Client: The target is an AraC effector-binding domain-containing protein: MYDIVTLEKQWIKGLSVRTTNEIEKTKERKIAPLWQDFFAQQLHGGQAPVIGLYSDYEKDEHSSYLFTAGQFADQQIEHVKEIPASTYARFQTRKGPIEEVVLETWHKIWTWDQRQYRTYTGDFEWYDERAIDPKEAQIDIYIAVDEKMIAKTNAIS

The starting design is a 65-residue minibinder: GLSPRIQKLVSYLENAPPENREAAEETLAFFRKRYREDPPKNDEEDKMFYLLILITFRALVMASQ

Backbone model:
Amino acid sequence: MYDIVTLEKQWIKGLSVRTTNEIEKTKERKIAPLWQDFFAQQLHGGQAPVIGLYSDYEKDEHSSYLFTAGQFADQQIEHVKEIPASTYARFQTRKGPIEEVVLETWHKIWTWDQRQYRTYTGDFEWYDERAIDPKEAQIDIYIAVDEKMIAKTNAIS
Amino acid sequence: GLSPRIQKLVSYLENAPPENREAAEETLAFFRKRYREDPPKNDEEDKMFYLLILITFRALVMASQ
């Protein structure tokens, strides 16, 4: 369950770390401490949406990638991650416990029958006010795809 | 005191099931330290604190899966 969105070039200001899904299943995990460091730096002025960006994949979701905890920036400044203009399949999680719905949605993406169109140019989780109820949280996950998928999309909600 | 939204999240974490208890405890400890040091000044900052706590918890739970 997803729709198609085209976005112009974006900039993400935040903190980054390289990791793998395999590492993230171990005590050597890097994403959770990165979020804690990002939180510690957000003294004032931060606003939704908060972005979890997966980029600079070595190959695909089975390889290493750069993870960035951040927020959109209005311009190219020092220490920002650039995401090229792209078409996305935007997956909306169901409403439910955040620790369930996000992983559930990633599992759907990893087994998605259109996954051959994924470009791995930058995929991101979008956290906003819909996530404020921990039992009824909802986020969007944007998966970068080749524009050719548009003619073959069967994304019907 | 804590806002209603933050109290709700704290209660949710305090009542986490056994498989998520370690993640919830780590999240609460981090939150309490950060809140004590620099609490939110308005509703928008309160929402940001909430979101970041929730994201942290989810990341810790996924690491334990």

How does it sit on the target?

Consultant: Every structure and binding outcome here comes from a model, not a measurement. The binder's third helix supplies most of the interface, laying Leu52, Leu54 and Ile55 across a hydrophobic surface that includes target Trp35, Phe39, Ile98 and Tyr127. From helix 2, Phe30 also meets target Phe39, while Tyr12 on helix 1 hydrogen-bonds to target Glu99. This is our template until a superior design replaces it.

Client: What does the binder swap Leu60Gly do?

Consultant: The predicted effect is neutral. Leu60 on helix 3 rests against target Ala32, whereas glycine only grazes Ala32 and Arg29. That leucine contact appears dispensable, but the template stays.

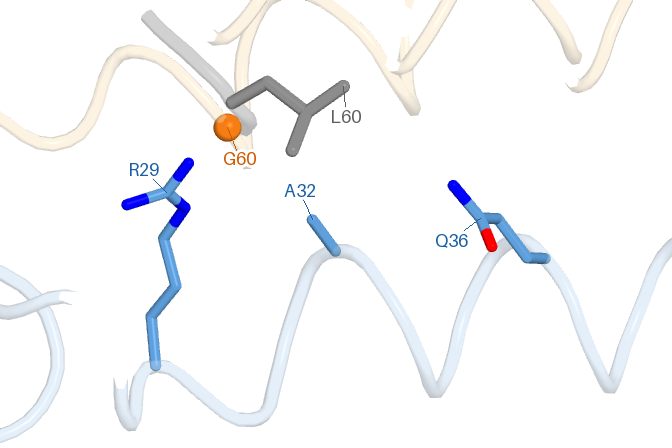
Leu60Gly is shown with the old residue in gray, the new in orange, and target Arg29, Ala32 and Gln36 in blue. These views use one predicted model apiece and draw its polar contacts as dashes; the text goes by what most predictions agree on, which may be fewer bonds.

Client: How about Leu9Arg+Met48Phe+Arg58Leu?

Consultant: It ties with the template. On helix 1, Arg9 loses leucine's contact with target Pro134. On helix 3, Phe48 extends methionine's reach to target Gln42 and Gln71, while Leu58 stays against target Val102 but gives up a salt bridge to Glu125 and a hydrogen bond to Tyr127. Gains and losses may cancel.

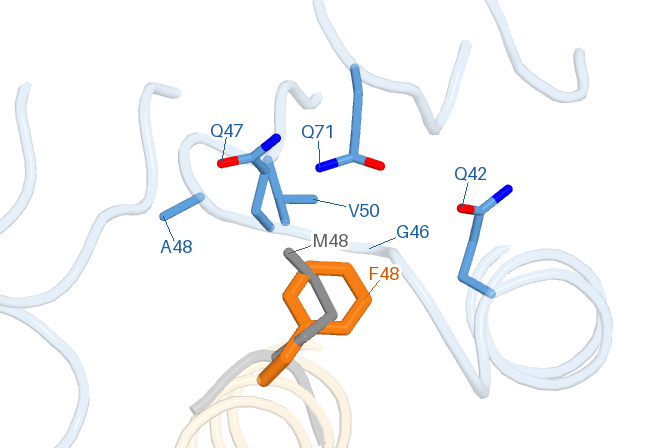
Met48Phe is shown with target Gln42, Gly46, Gln47, Val50 and Gln71.

Client: And Asp38Arg+Thr56Ile?

Consultant: This design is superior by the score and becomes the template. On helix 3, Thr56 meets only target Gln36, but isoleucine also reaches Trp35 and Phe39. In the binder's loop, Arg38 drops aspartate's hydrogen bond to target His44 and finds no steady partner. A nonpolar side chain beside aromatic rings is the likelier benefit, though neither swap is tested alone.

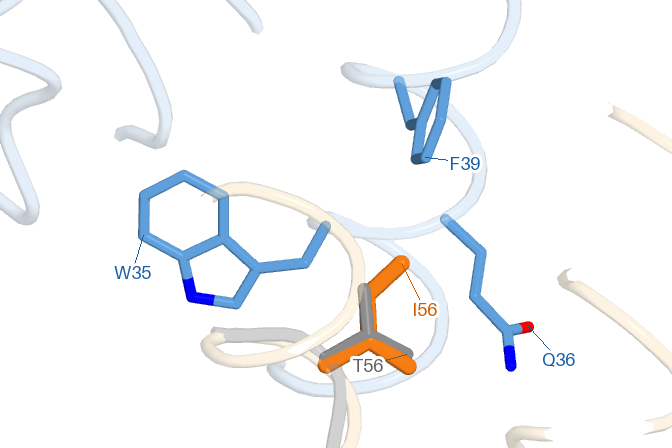
Thr56Ile appears beside target Trp35, Gln36 and Phe39.

Client: What happens with Phe30Tyr+Arg34Met+Tyr50Trp?

Consultant: The predicted effect is negative, so the template stands. On helix 2, Tyr30 adds a hydrogen bond to the backbone of target Gln36, and Met34 keeps arginine's contacts with target Phe39 and Ala40. On helix 3, Trp50 still touches target Ile132 but loses tyrosine's hydrogen bond to that residue's backbone and its contact with Pro134. The larger ring may fit poorly, although the other swaps could contribute.

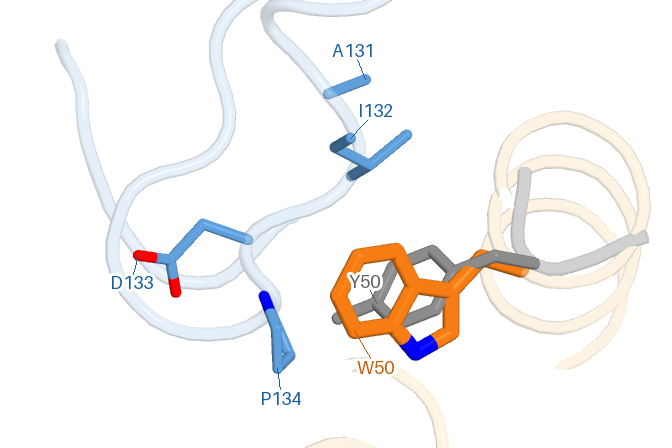
Tyr50Trp is drawn with target Ala131, Ile132, Asp133 and Pro134.

Client: What about Met62Leu alone?

Consultant: It is level with the template by the score. Late in helix 3, methionine only brushes target Leu103, and leucine settles against it more fully. That hydrophobic contact brings no evident advantage, so Met62 stays.

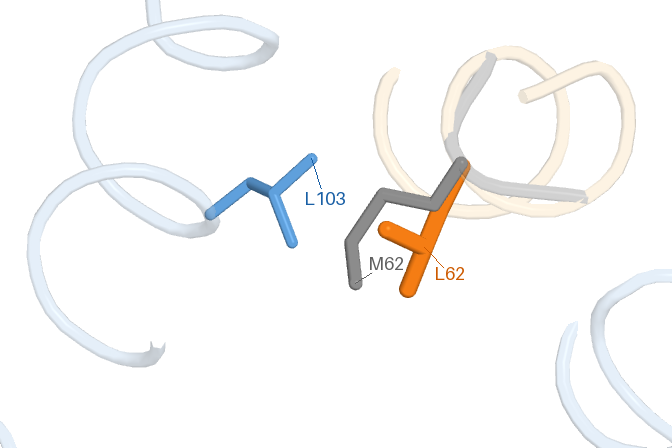
Met62Leu is shown next to target Leu103.

Client: How does Arg34Gln+Arg38Trp+Ile53Leu fare?

Consultant: Its predicted effect is neutral. Gln34 keeps target Ala40 but lets go of Phe39, while Trp38 finds target Gln42 where arginine has no stable partner. On helix 3, Leu53 covers target Phe39 as isoleucine does, suggesting that either shape serves.

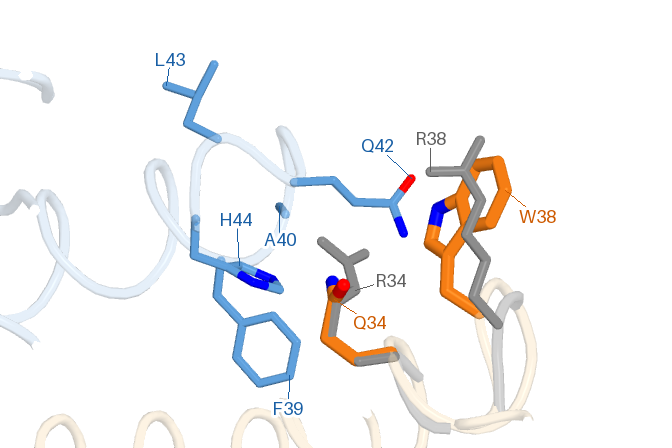
Arg34Gln+Arg38Trp appears with target Phe39, Ala40 and Gln42.

Client: And Arg34Val?

Consultant: The score is essentially unchanged. Arginine lies against target Phe39 and Ala40, and the shorter valine retains only Phe39. Binder position 34 seems to need neither length nor positive charge.

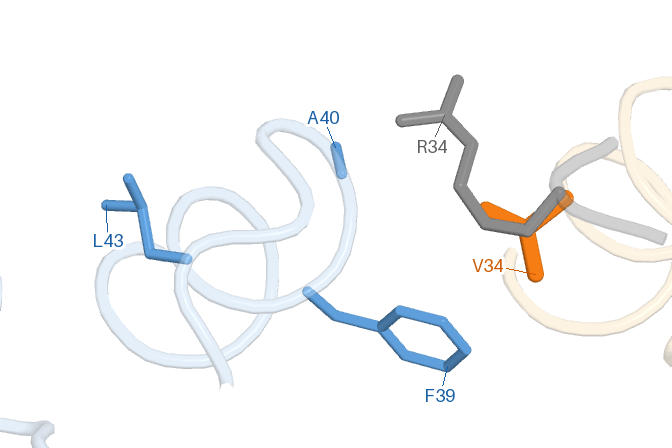
Arg34Val is drawn near target Phe39, Ala40 and Leu43.

Client: What does Lys8Gly do?

Consultant: This design is comparable to the template. There, Lys8 on helix 1 only skims target Asp133, and glycine makes no lasting contact, so there is probably little to lose.

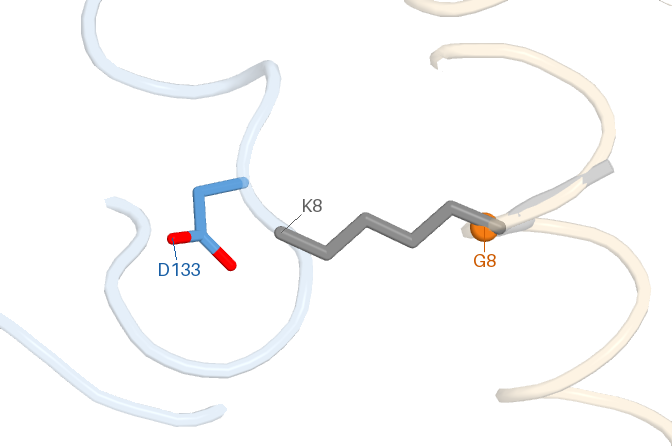
Lys8Gly is shown with target Asp133.

Client: How about Arg38Ile+Leu54Val?

Consultant: Neither superior nor inferior by the score. Ile38 gains a contact with target Gln42, and Val54 preserves leucine's contacts with target Ile98 and Pro134. Nearby, binder Leu51 shifts from target Val50 toward Asp128 and Ala131. A smaller hydrophobic residue seems adequate at 54.

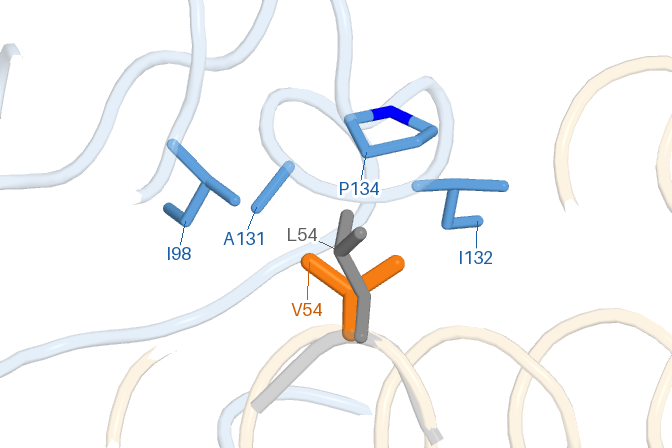
Leu54Val appears among target Ile98, Ala131, Ile132 and Pro134.

Client: What comes of Tyr12Met+Ile53Phe?

Consultant: The design is far inferior by the score. Tyr12 hydrogen-bonds to target Glu99 and lies along Pro134 and Lys135; methionine, lacking the ring and hydroxyl, keeps only Pro134. Phe53 touches target Phe39, as isoleucine does. Losing the tyrosine's anchorage is the plainest inference, but extra bulk at 53 cannot be excluded.

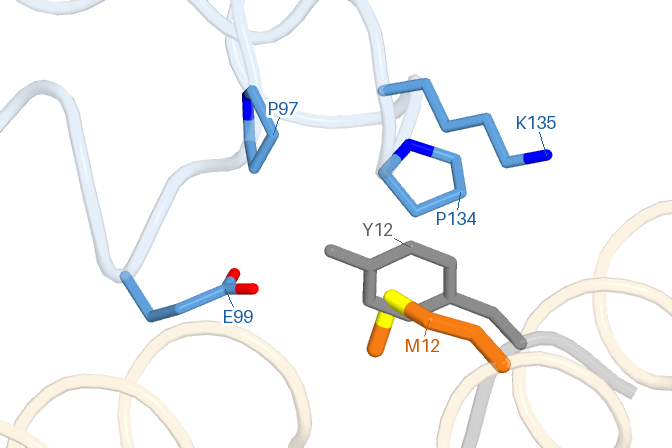
Tyr12Met is drawn with target Pro97, Glu99, Pro134 and Lys135.

Client: And Tyr50Val?

Consultant: The predicted effect is positive, making this the new template. Valine keeps contact with target Ile132, while giving up tyrosine's hydrogen bond to that backbone and its contact with Pro134. Meanwhile binder Leu51 trades target Val50 for Asp128 and Ala131, and binder Leu54 gains target Ile132. The smaller side chain may let its neighbors settle against this part of the target, which would also fit the poor result of the tryptophan design.

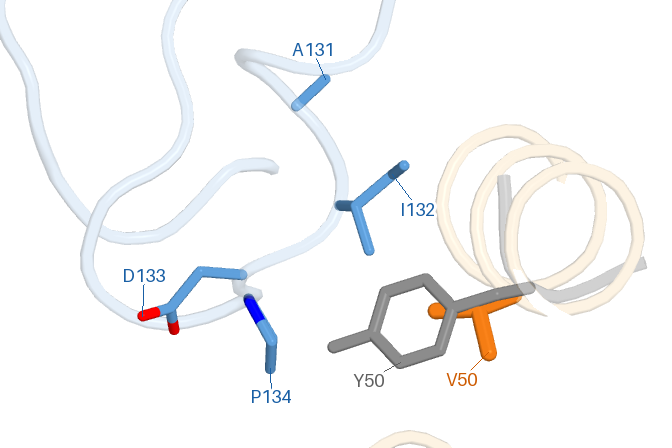
Tyr50Val is shown beside target Ala131, Ile132, Asp133 and Pro134.

Client: How does Phe30Tyr+Leu54Met compare?

Consultant: It matches the template by the score. Tyr30 again hydrogen-bonds to the backbone of target Gln36, and Met54 adds target Ala131 and Asp133 to leucine's partners, while binder Leu52 loses target Val50. Broader contact does not necessarily improve a design.

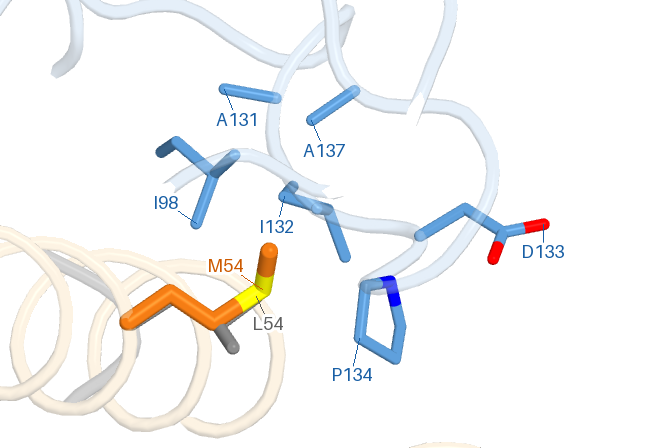
Leu54Met appears with target Ile98, Ala131, Ile132, Asp133 and Pro134.

Client: What about Phe57His+Gln65Tyr?

Consultant: The predicted effect is neutral. On helix 3, histidine retains only a trace of phenylalanine's contact with target Glu99, which gains a hydrogen bond from binder Asn20. At the binder's tip, Tyr65 loses glutamine's faint touch on target Leu103. Neither original contact looks decisive.

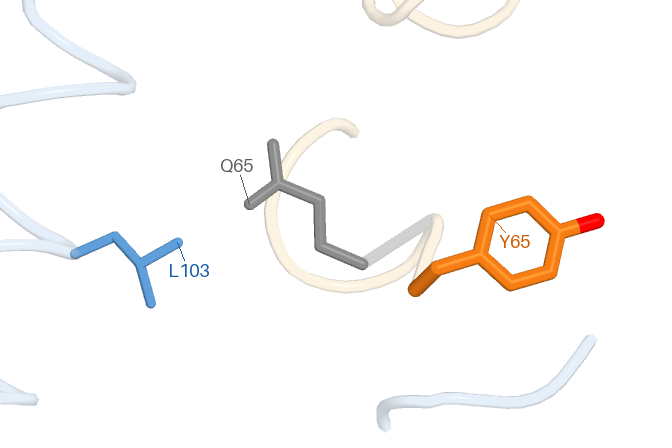
Gln65Tyr is drawn with target Leu103.

Client: And Arg34Phe+Ala59Tyr+Gln65Trp?

Consultant: By the score, it is a tie. Phe34 keeps target Phe39 and Ala40. On helix 3, Ala59 touches only target Ala32, whereas tyrosine also reaches Ile31, Trp35 and Phe67 and hydrogen-bonds to target Tyr54 and Glu125. Trp65 moves to a patch around target Glu24, but binder Met62 and Ala63 lose target Leu103 and Arg29, respectively. The contacts do not explain why so much added interface yields no gain.

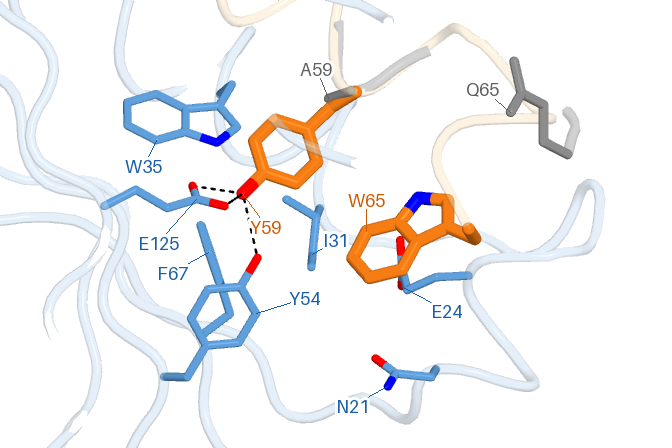
Ala59Tyr+Gln65Trp is shown among target Glu24, Ile31, Trp35, Tyr54, Phe67 and Glu125.

Client: What does Arg34Met+Arg38Gln+Arg58Val do?

Consultant: It is superior by the score, and all three swaps enter the template. Met34 holds target Phe39 and Ala40. Gln38 gives up the hydrogen bond that Arg38 by now makes to target Gln42, and only grazes the surface. Val58 keeps target Ile98, Glu99 and Val102 without arginine's bonds to Glu125 and Tyr127, while binder Met62 gains target Trp106.

A compact nonpolar residue may suit this largely hydrophobic site, where burying a charge could be costly. Still, the earlier Leu58 design only ties, and three arginines leave together here, so no single swap earns the credit.

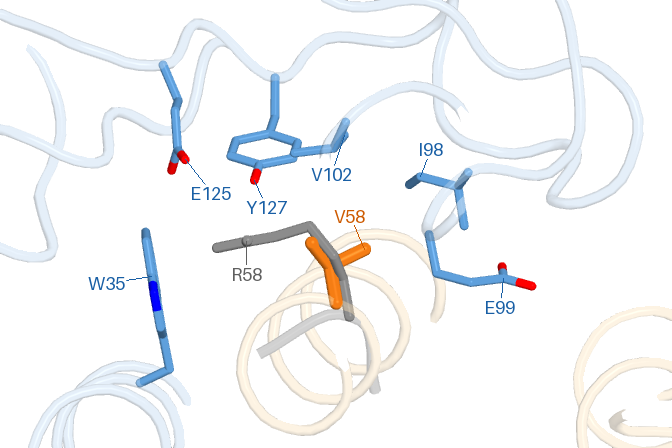
Arg58Val appears with target Ile98, Glu99, Val102, Glu125 and Tyr127.

Client: How about Gln38Phe+Leu51Lys?

Consultant: The score hardly moves. Phe38 picks up target Gln42. On helix 3, Lys51 loses leucine's contacts with target Ala131 and Ile132, but reaches target Val50 and hydrogen-bonds to the backbone of Tyr127. Its long carbon chain may partly stand in for leucine.

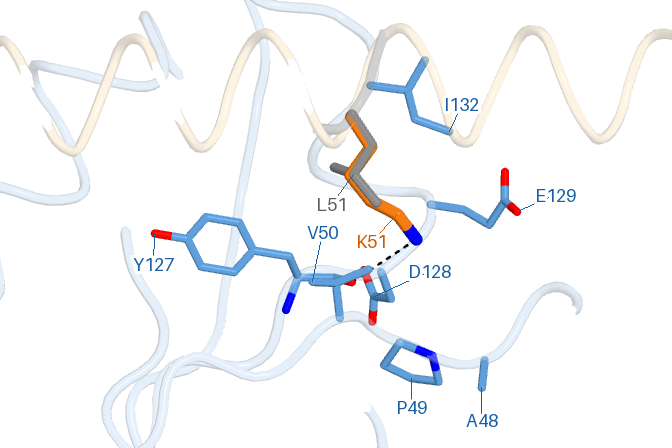
Leu51Lys is drawn near target Val50, Tyr127, Asp128 and Ile132.

Client: And Val61Asn?

Consultant: Its predicted effect is neutral. Both side chains lean on target Glu99 from helix 3, although binder Val58 loses its own contact with that glutamate. The position apparently accepts a small polar residue.

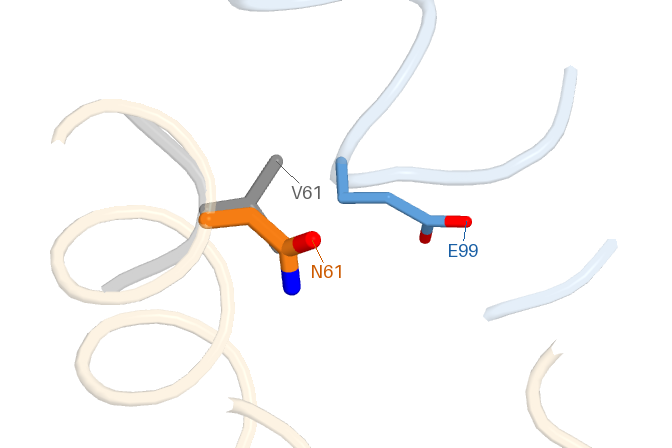
Val61Asn is shown beside target Glu99.

Client: What happens with Leu51Gln?

Consultant: It is on a par with the template. Glutamine keeps target Tyr127 and hydrogen-bonds to the backbone of Asp128, perhaps offsetting the loss of leucine's contacts with target Ala131 and Ile132.

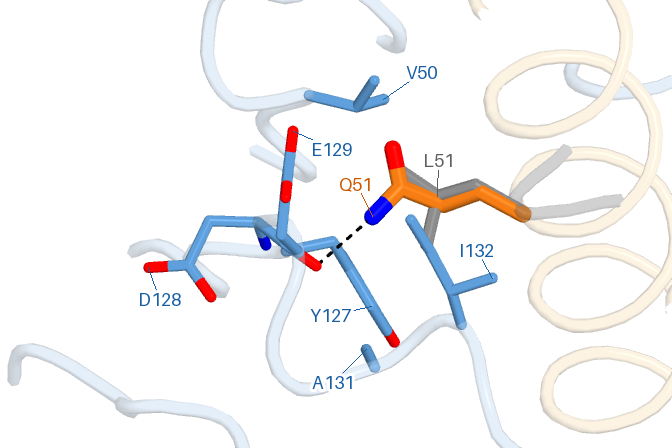
Leu51Gln appears with target Tyr127, Asp128, Ala131 and Ile132.

Client: Which design ranks highest overall?

Consultant: The one carrying Arg34Met+Asp38Gln+Tyr50Val+Thr56Ile+Arg58Val relative to the start. It is far superior to the starting design by the score, and its interface is predicted with confidence.

Its sequence is: GLSPRIQKLVSYLENAPPENREAAEETLAFFRKMYREQPPKNDEEDKMFVLLILIIFVALVMASQ

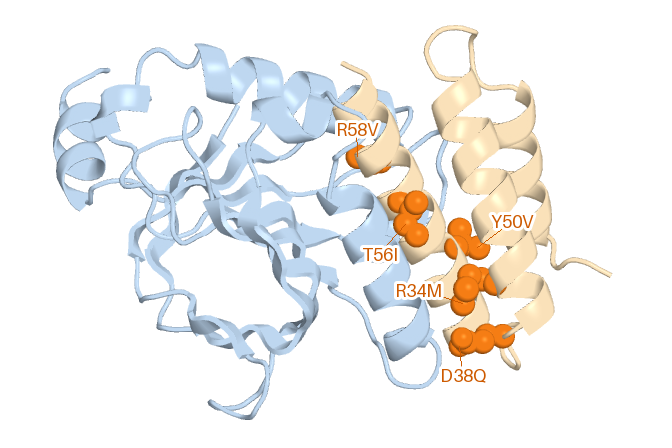
The whole complex shows the target in pale blue, the binder in pale orange, and side chains differing from the start as orange spheres.

Client: So what does this target want from a binder?

Consultant: The predictions favor a hydrophobic face on helix 3. Binder Leu52, Ile53, Ile55 and Ile56 cover the region around target Trp35 and Phe39, supported by Phe30 from helix 2, while Leu54 and Val58 meet target Ile98. They favor compact valine at binder position 50 and, with less certainty because the swaps are combined, isoleucine at 56, valine at 58 and a retained Tyr12 bonded to target Glu99.

Binder positions 34, 38, 51 and 61 tolerate varied chemistry, and extra bulk at 59 and 65 brings no predicted gain. The things to avoid are a large ring at 50 and replacing Tyr12 while enlarging residue 53. Overall, the predictions seem to reward well-fitted nonpolar side chains on helix 3 more than additional hydrogen bonds.